# Minibinder substitutions against an ArnR1-like domain

The target is an ArnR1-like winged helix-turn-helix domain-containing protein from Methanosarcinales.

Target sequence: MRDLIITSNRNYNGDILRKDRSRWEIVQDLLKVTKEEKKVKKTRIMQGAYLDWRNFQRYFVFLLEEGLIENCDSNCYEITKRGEELIRRLDQVDEILNRKV

Starting binder: MSEEEEELVEAFAILVRVQLYGAVNEGDPDIERKARELAEISEDFRRDLEEARRRGASMAEIVRITRRALRRILAIEEQ

Backbone model:
């Protein structure tokens, strides 16, 4: 059950969604997908973080405006040094909460 | 303030910022109220840490104070 794909929550494009996360977990997931996939397309970040387009777009703008991710080329995104630092700090939050978030 | 306590304070500050920005991102209708409640939690956290240090509390107690504060932040999200 630890690596669940939530198959009952799909948008009209058939994408798998997860709606059971706190906001900080959403930010963490978006940053981790971007870090792991390196030079990644916008829609792939959305899909890898299991977000619908409307919520994703608002978080994506936030990530760019805060300098946590940056555009590397046409439809290419990568994590910044600030984004990697935020991942480390959110991992500390997770540790303090005993991973039961 | 010790380095360990500074990291706990930073983790608290980060969660406040991320939760507030997430509320904005999701169009939370109660953002103004929730921002005020986050400010209250922040003041309580600062006060609780000051009192704990005055008592000579262990790092384990300081971690518990911090965890309780983080849980208060997350409880606001569900309102």
């Amino acid at each position: 059950m630890r690596d669940l794909i939530i198959t009952s929550n799909r948008n009209y494009n058939g994408d798998i969604l997860r709606k059971d996360r706190s906001r900080w977990e959403i930010v963490q997931d978006l940053l981790k997908v971007t870090k792991e996939e390196k030079k990644v397309k916008k829609t792939r970040i959305m899909q890898g973080a299991y977000l619908d387009w409307r919520n994703f777009q608002r978080y994506f703008v936030f990530l760019l405006e805060e300098g946590l991710i940056e555009n590397c080329d046409s439809n290419c995104y990568e994590i910044t040094k600030r984004g990697e630092e935020l991942i480390r700090r959110l991992d500390q939050v997770d540790e303090i909460l005993n991973r039961k978030v | 303030m010790s380095e360990e306590e500074e990291e706990l304070v930073e983790a608290f500050a980060i969660l406040v910022r991320v939760q507030l920005y997430g509320a904005v991102n999701e169009g939370d209708p109660d953002i103004e109220r929730k921002a005020r409640e986050l400010a209250e939690i922040s003041e309580d956290f600062r006060r609780d840490l000051e009192e704990a240090r005055r008592r000579g509390a262990s790092m384990a107690e300081i971690v518990r104070i911090t965890r309780r504060a983080l849980r208060r932040i997350l409880a606001i999200e569900e309102q």

All structures and binding outcomes here are computed predictions, and none has been measured.

## p.Gln19Lys + p.Arg67Gln

True or false: this variant binds less well than the starting design?

True, as predicted. In binder helix 1, Gln19 hydrogen-bonds to the backbone of target Trp24, whereas lysine finds no steady partner. In helix 3, Gln67 keeps arginine's packing on target Ile96 and adds backbone bonds there and at Arg99, apparently without compensating.

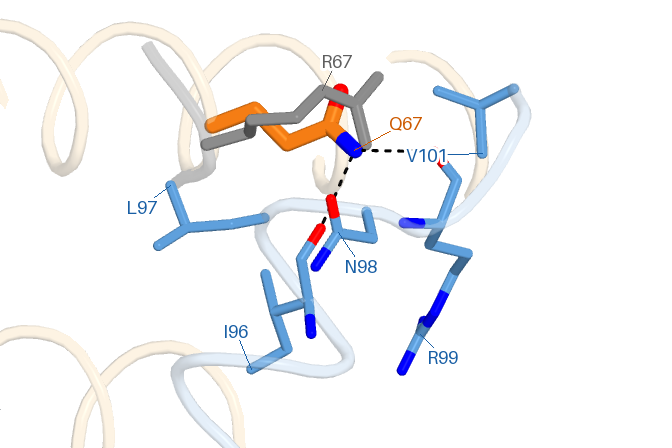
p.Arg67Gln near target Ile96 and Arg99, with the old side chain gray, the new one orange and target residues blue. Throughout, dashed lines are the polar contacts of just the one model drawn; the discussion ignores those that don't recur across predictions.

## p.Asn25Tyr + p.Glu26Tyr

Would binding suffer with these substitutions?

Yes, it is predicted to weaken. Binder position 25 trades a backbone hydrogen bond to target Arg58 for packing on Val61, Phe62 and Glu65. Position 26 loses its salt bridge to target Arg23 and hydrogen bond to Tyr59. Aromatic packing seems a poor replacement for these polar links.

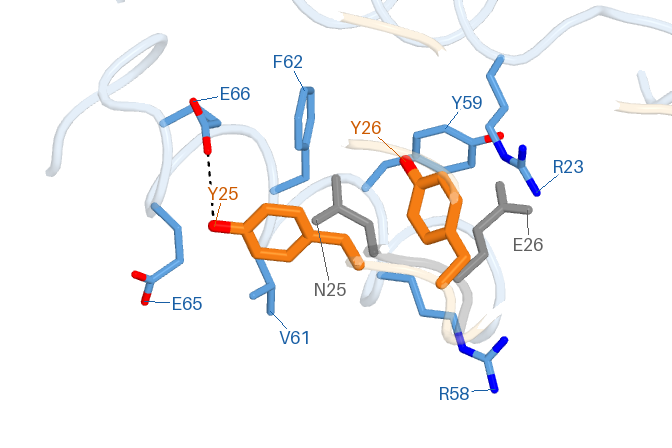
p.Asn25Tyr + p.Glu26Tyr near target Arg23, Tyr59 and Phe62, with the old binder laid onto the new pose.

## p.Glu10Arg + p.Glu77Gln

Does this variant bind more tightly than the running best?

No, predicted binding is far weaker, with no reliable placement on the target. Binder Glu10 and Glu77 form salt bridges with target Arg89 and Arg23, respectively. Reversing one charge and neutralizing the other removes both attractions and may add repulsion.

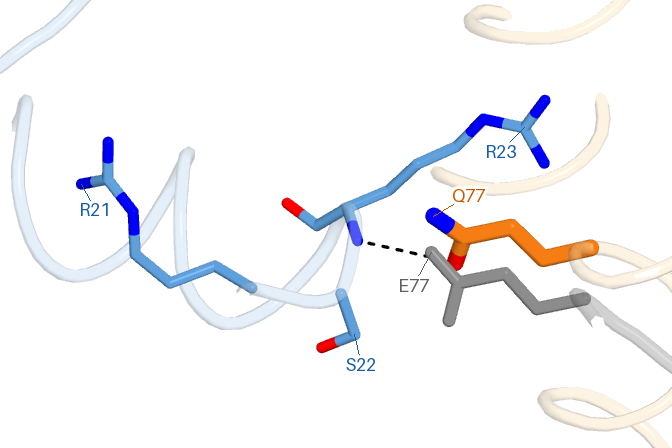
p.Glu77Gln beside target Ser22 and Arg23.

## p.Glu10Trp + p.Asp28Tyr

What would you expect from this pair?

Expect much weaker binding, with the docking left uncertain. Aromatic rings replace the acids that pair with target Arg89 and, from the binder's loop, Arg23. Lost charge or added bulk could be responsible.

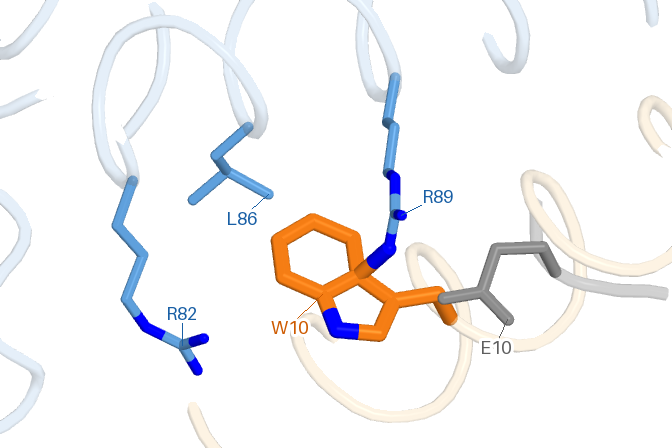
p.Glu10Trp near target Leu86 and Arg89.

## p.Glu7Ile + p.Tyr21Arg

True or false: these substitutions weaken binding?

True, and greatly, in the prediction. Binder Ile7 packs on target Gln92, which glutamate only grazes. Arg21 retains tyrosine's contact with target Phe62 and adds salt bridges to Glu65 and Glu66. However, the binder shifts, and its Ile14 and Leu15 lose target Arg89 and Val93, which may outweigh the gains.

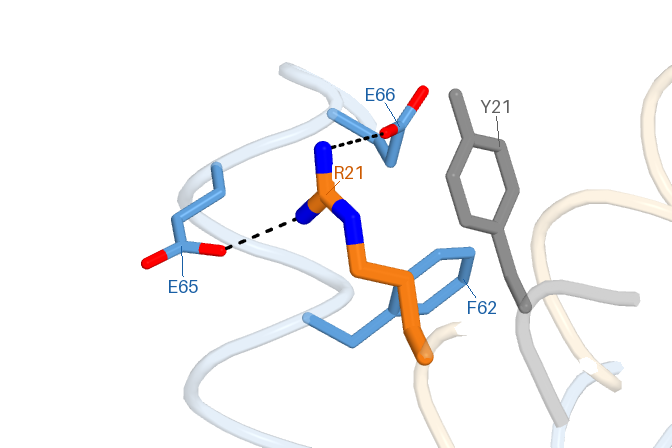
p.Tyr21Arg beside target Phe62, Glu65 and Glu66.

## p.Glu26Leu + p.Arg67Trp

If these substitutions are made, does binding suffer?

Yes, severely: the prediction finds no dependable binding arrangement. Leucine cannot reproduce binder Glu26's polar bonds to target Arg23 and Tyr59, and tryptophan may fit poorly where binder Arg67 rests on target Ile96.

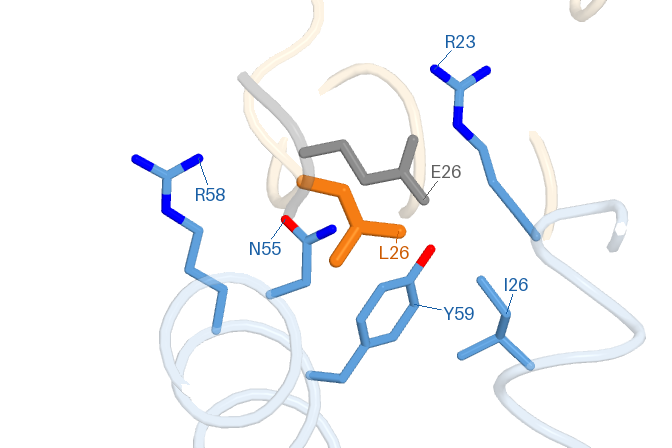
p.Glu26Leu near target Arg23 and Tyr59, with the variant laid onto the earlier design's pose.

## p.Leu70Ile + p.Glu77Asp

Is this variant a tighter binder than the running best?

No, it is predicted to be far weaker. Binder Ile70 still packs on target Ile96 and Leu97, though its branching near the backbone suits a helix less well. The shorter Asp77 keeps the salt bridge to target Arg23 but loses packing and hydrogen bonds at Ser22 and Arg23. These contacts do not settle which substitution is costly.

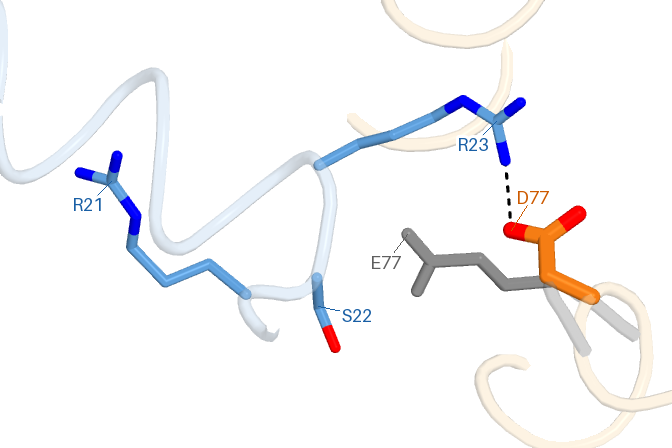
p.Glu77Asp near target Ser22 and Arg23.

## p.Glu10Gln + p.Glu78Gln

What should happen when these glutamates become glutamines?

Expect stronger binding; this variant becomes the running best. Binder Gln10 still packs on target Arg89, with a hydrogen bond replacing the salt bridge, so charge here appears dispensable. Loop position 78 has no lasting target contact before or after. The contacts leave the gain unexplained.

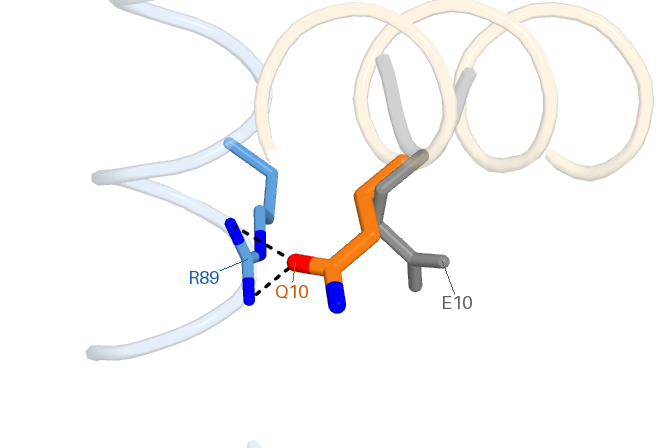
p.Glu10Gln beside target Arg89.

## p.Glu4Asp + p.Gly22Ile

True or false: this variant falls short of the running best?

True, by a wide predicted margin. Shortening binder Glu4 loses a salt bridge to target Arg99. Ile22 packs on target Arg23 and Tyr59, which glycine merely brushes, while binder Leu15, Gln19 and Asn25 lose packing. The added bulk may wedge helix 1 away.

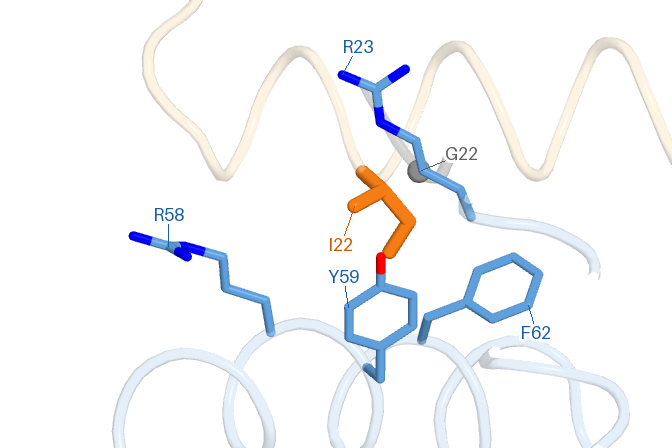
p.Gly22Ile near target Arg23 and Tyr59.

## p.Gly22Glu + p.Glu26Leu

Would this pair hurt binding?

Yes, a large loss is predicted. Binder Glu22 makes a salt bridge to target Arg58 and takes over the hydrogen bond to Tyr59, while Leu26 only packs on Arg58. The binder shifts, separating its Val18 from target Trp24 and its Leu15 from Val93. Again, position 22 may lack room.

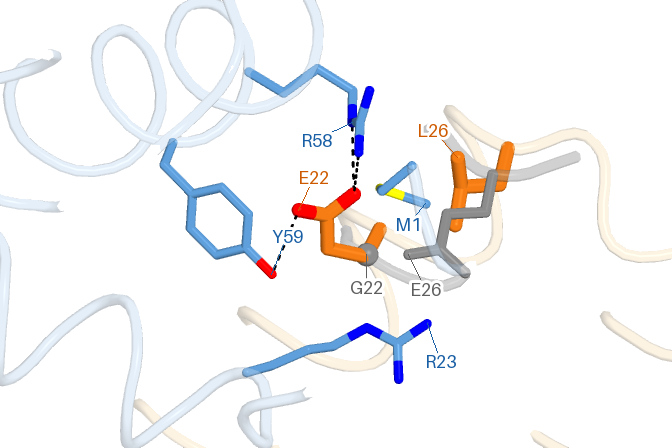
p.Gly22Glu + p.Glu26Leu near target Arg23, Arg58 and Tyr59, with the old binder laid onto the new pose.

## p.Tyr21Ala + p.Glu77Asp

Does this variant hold the target more tightly than the running best?

Yes, predicted binding improves, and both substitutions carry forward. Binder Ala21 still touches target Phe62, and Asp77 keeps only its salt bridge to target Arg23. Binder Gln19, Gly22 and Ala23 gain contacts with that arginine, although Asn25 loses its backbone bond to target Arg58.

Removing the ring may let helix 1 settle closer, but neither substitution is tested alone. Asp77 is evidently tolerable here, casting suspicion on Ile70 in the earlier pairing.

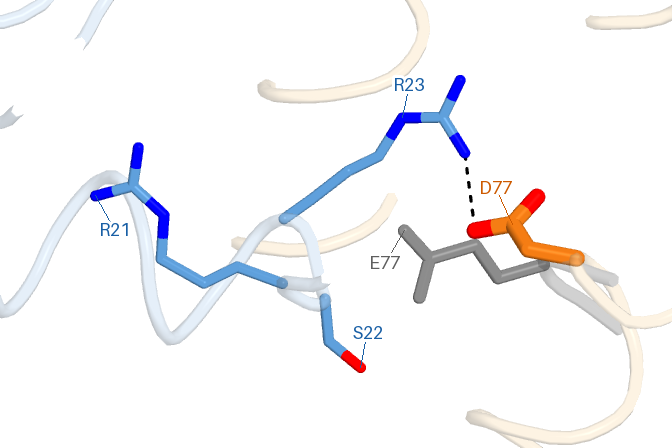
p.Glu77Asp with target Arg21, Ser22 and Arg23.

## p.Glu5Asp + p.Gln10Glu

What would you expect of these substitutions?

Expect far weaker binding and no trustworthy docking. Binder Glu5 has no steady target contact, and Gln10 now only skims target Arg89. The contacts do not explain the drop, especially as the starting design docks with Glu10.

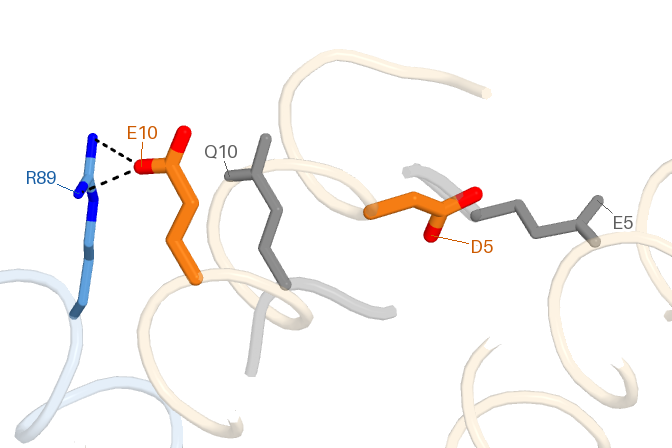
p.Glu5Asp + p.Gln10Glu, shown with target Arg89.

## p.Val18Leu + p.Thr66Val

True or false: binding declines with this pair?

True, sharply, according to the prediction. Binder Leu18 keeps valine's contacts with target Trp24 and Val27 and reaches Phe62, but neighboring Gln19 loses both hydrogen bonds to the target backbone, suggesting crowding. Binder Val66 also loses threonine's packing on target Ile96.

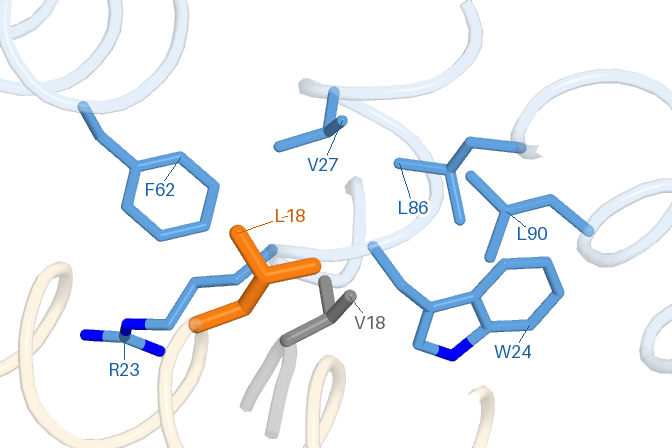
p.Val18Leu among target Trp24, Val27 and Phe62.

## p.Asn25Glu + p.Asp48Glu

Would binding be worse with these glutamates?

Yes, it is predicted to be much worse. Binder Asn25 packs on target Arg58, Tyr59 and Phe62, whereas glutamate keeps only Phe62 and forms no salt bridge. Position 48, in helix 2, stays out of steady contact, making position 25 the likelier cause.

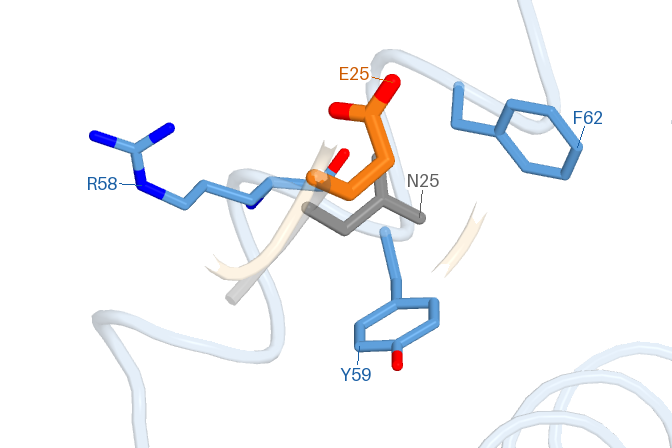
p.Asn25Glu near target Arg58, Tyr59 and Phe62.

## p.Glu26Gln + p.Arg67Lys

Does this variant bind more tightly than the running best?

No, less tightly in the prediction. Binder Gln26 gains a backbone bond with target Arg58 but loses the salt bridge to Arg23 and hydrogen bond to Tyr59. Lys67 packs on target Ile96 and Leu97, and its backbone partner becomes Arg99 instead of Ile96. The missing acid plausibly matters, since glutamine is otherwise so similar to glutamate.

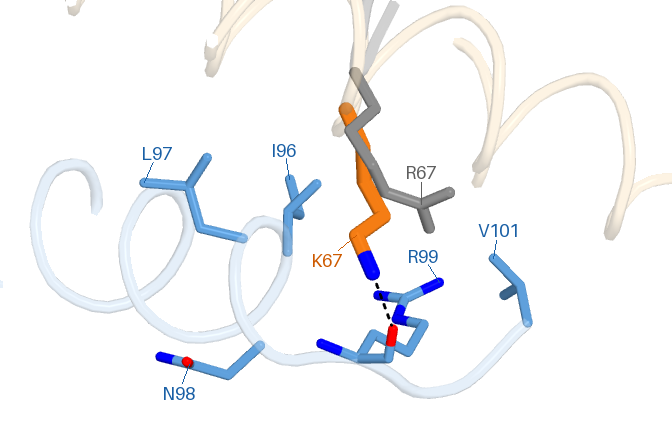
p.Arg67Lys near target Ile96, Leu97 and Arg99.

## p.Glu7Arg + p.Leu15Gln

What outcome would you expect from this pair?

Expect much weaker binding, without a convincing placement. Binder Glu7 hardly contacts target Gln92, but Leu15 packs on target Trp24 and Val93. Putting a polar amide against that hydrophobic patch is the more probable cause.

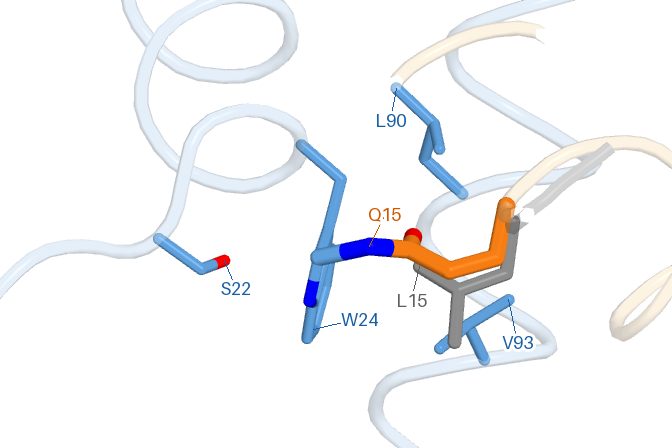
p.Leu15Gln near target Trp24 and Val93.

## The resulting design

The best design carries p.Glu10Gln + p.Tyr21Ala + p.Glu77Asp + p.Glu78Gln. It is predicted to bind far better than the start, with a confidently modelled interface.

Final binder: MSEEEEELVQAFAILVRVQLAGAVNEGDPDIERKARELAEISEDFRRDLEEARRRGASMAEIVRITRRALRRILAIDQQ

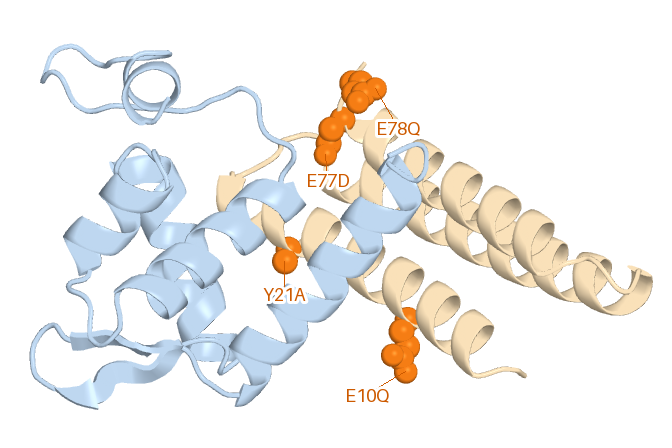
The final complex, with the target pale blue, the binder pale orange and changed side chains as orange spheres.

## What does this target want from a binder?

Because substitutions come in pairs, single-position preferences are inferences. The predictions favor a hydrophobic core: binder Ile14 on target Leu86 and Leu90, Leu15 and Val18 on target Trp24, and Leu8, Leu70 and Leu74 on target Ile96 or Leu97.

They also favor acids at binder positions 26, 28 and 77 around target Arg23; every variant replacing Glu26 fares worse. Binder Gln19 and Arg67 supply hydrogen bonds to the target backbone, and neutral Gln10 suffices near target Arg89. Compact residues, binder Ala21, Gly22 and Asn25, suit the surface around target Tyr59 and Phe62.

The predictions discourage added bulk at binder positions 18, 22 and 25, polarity at 15, and new salt bridges that come at the expense of core packing.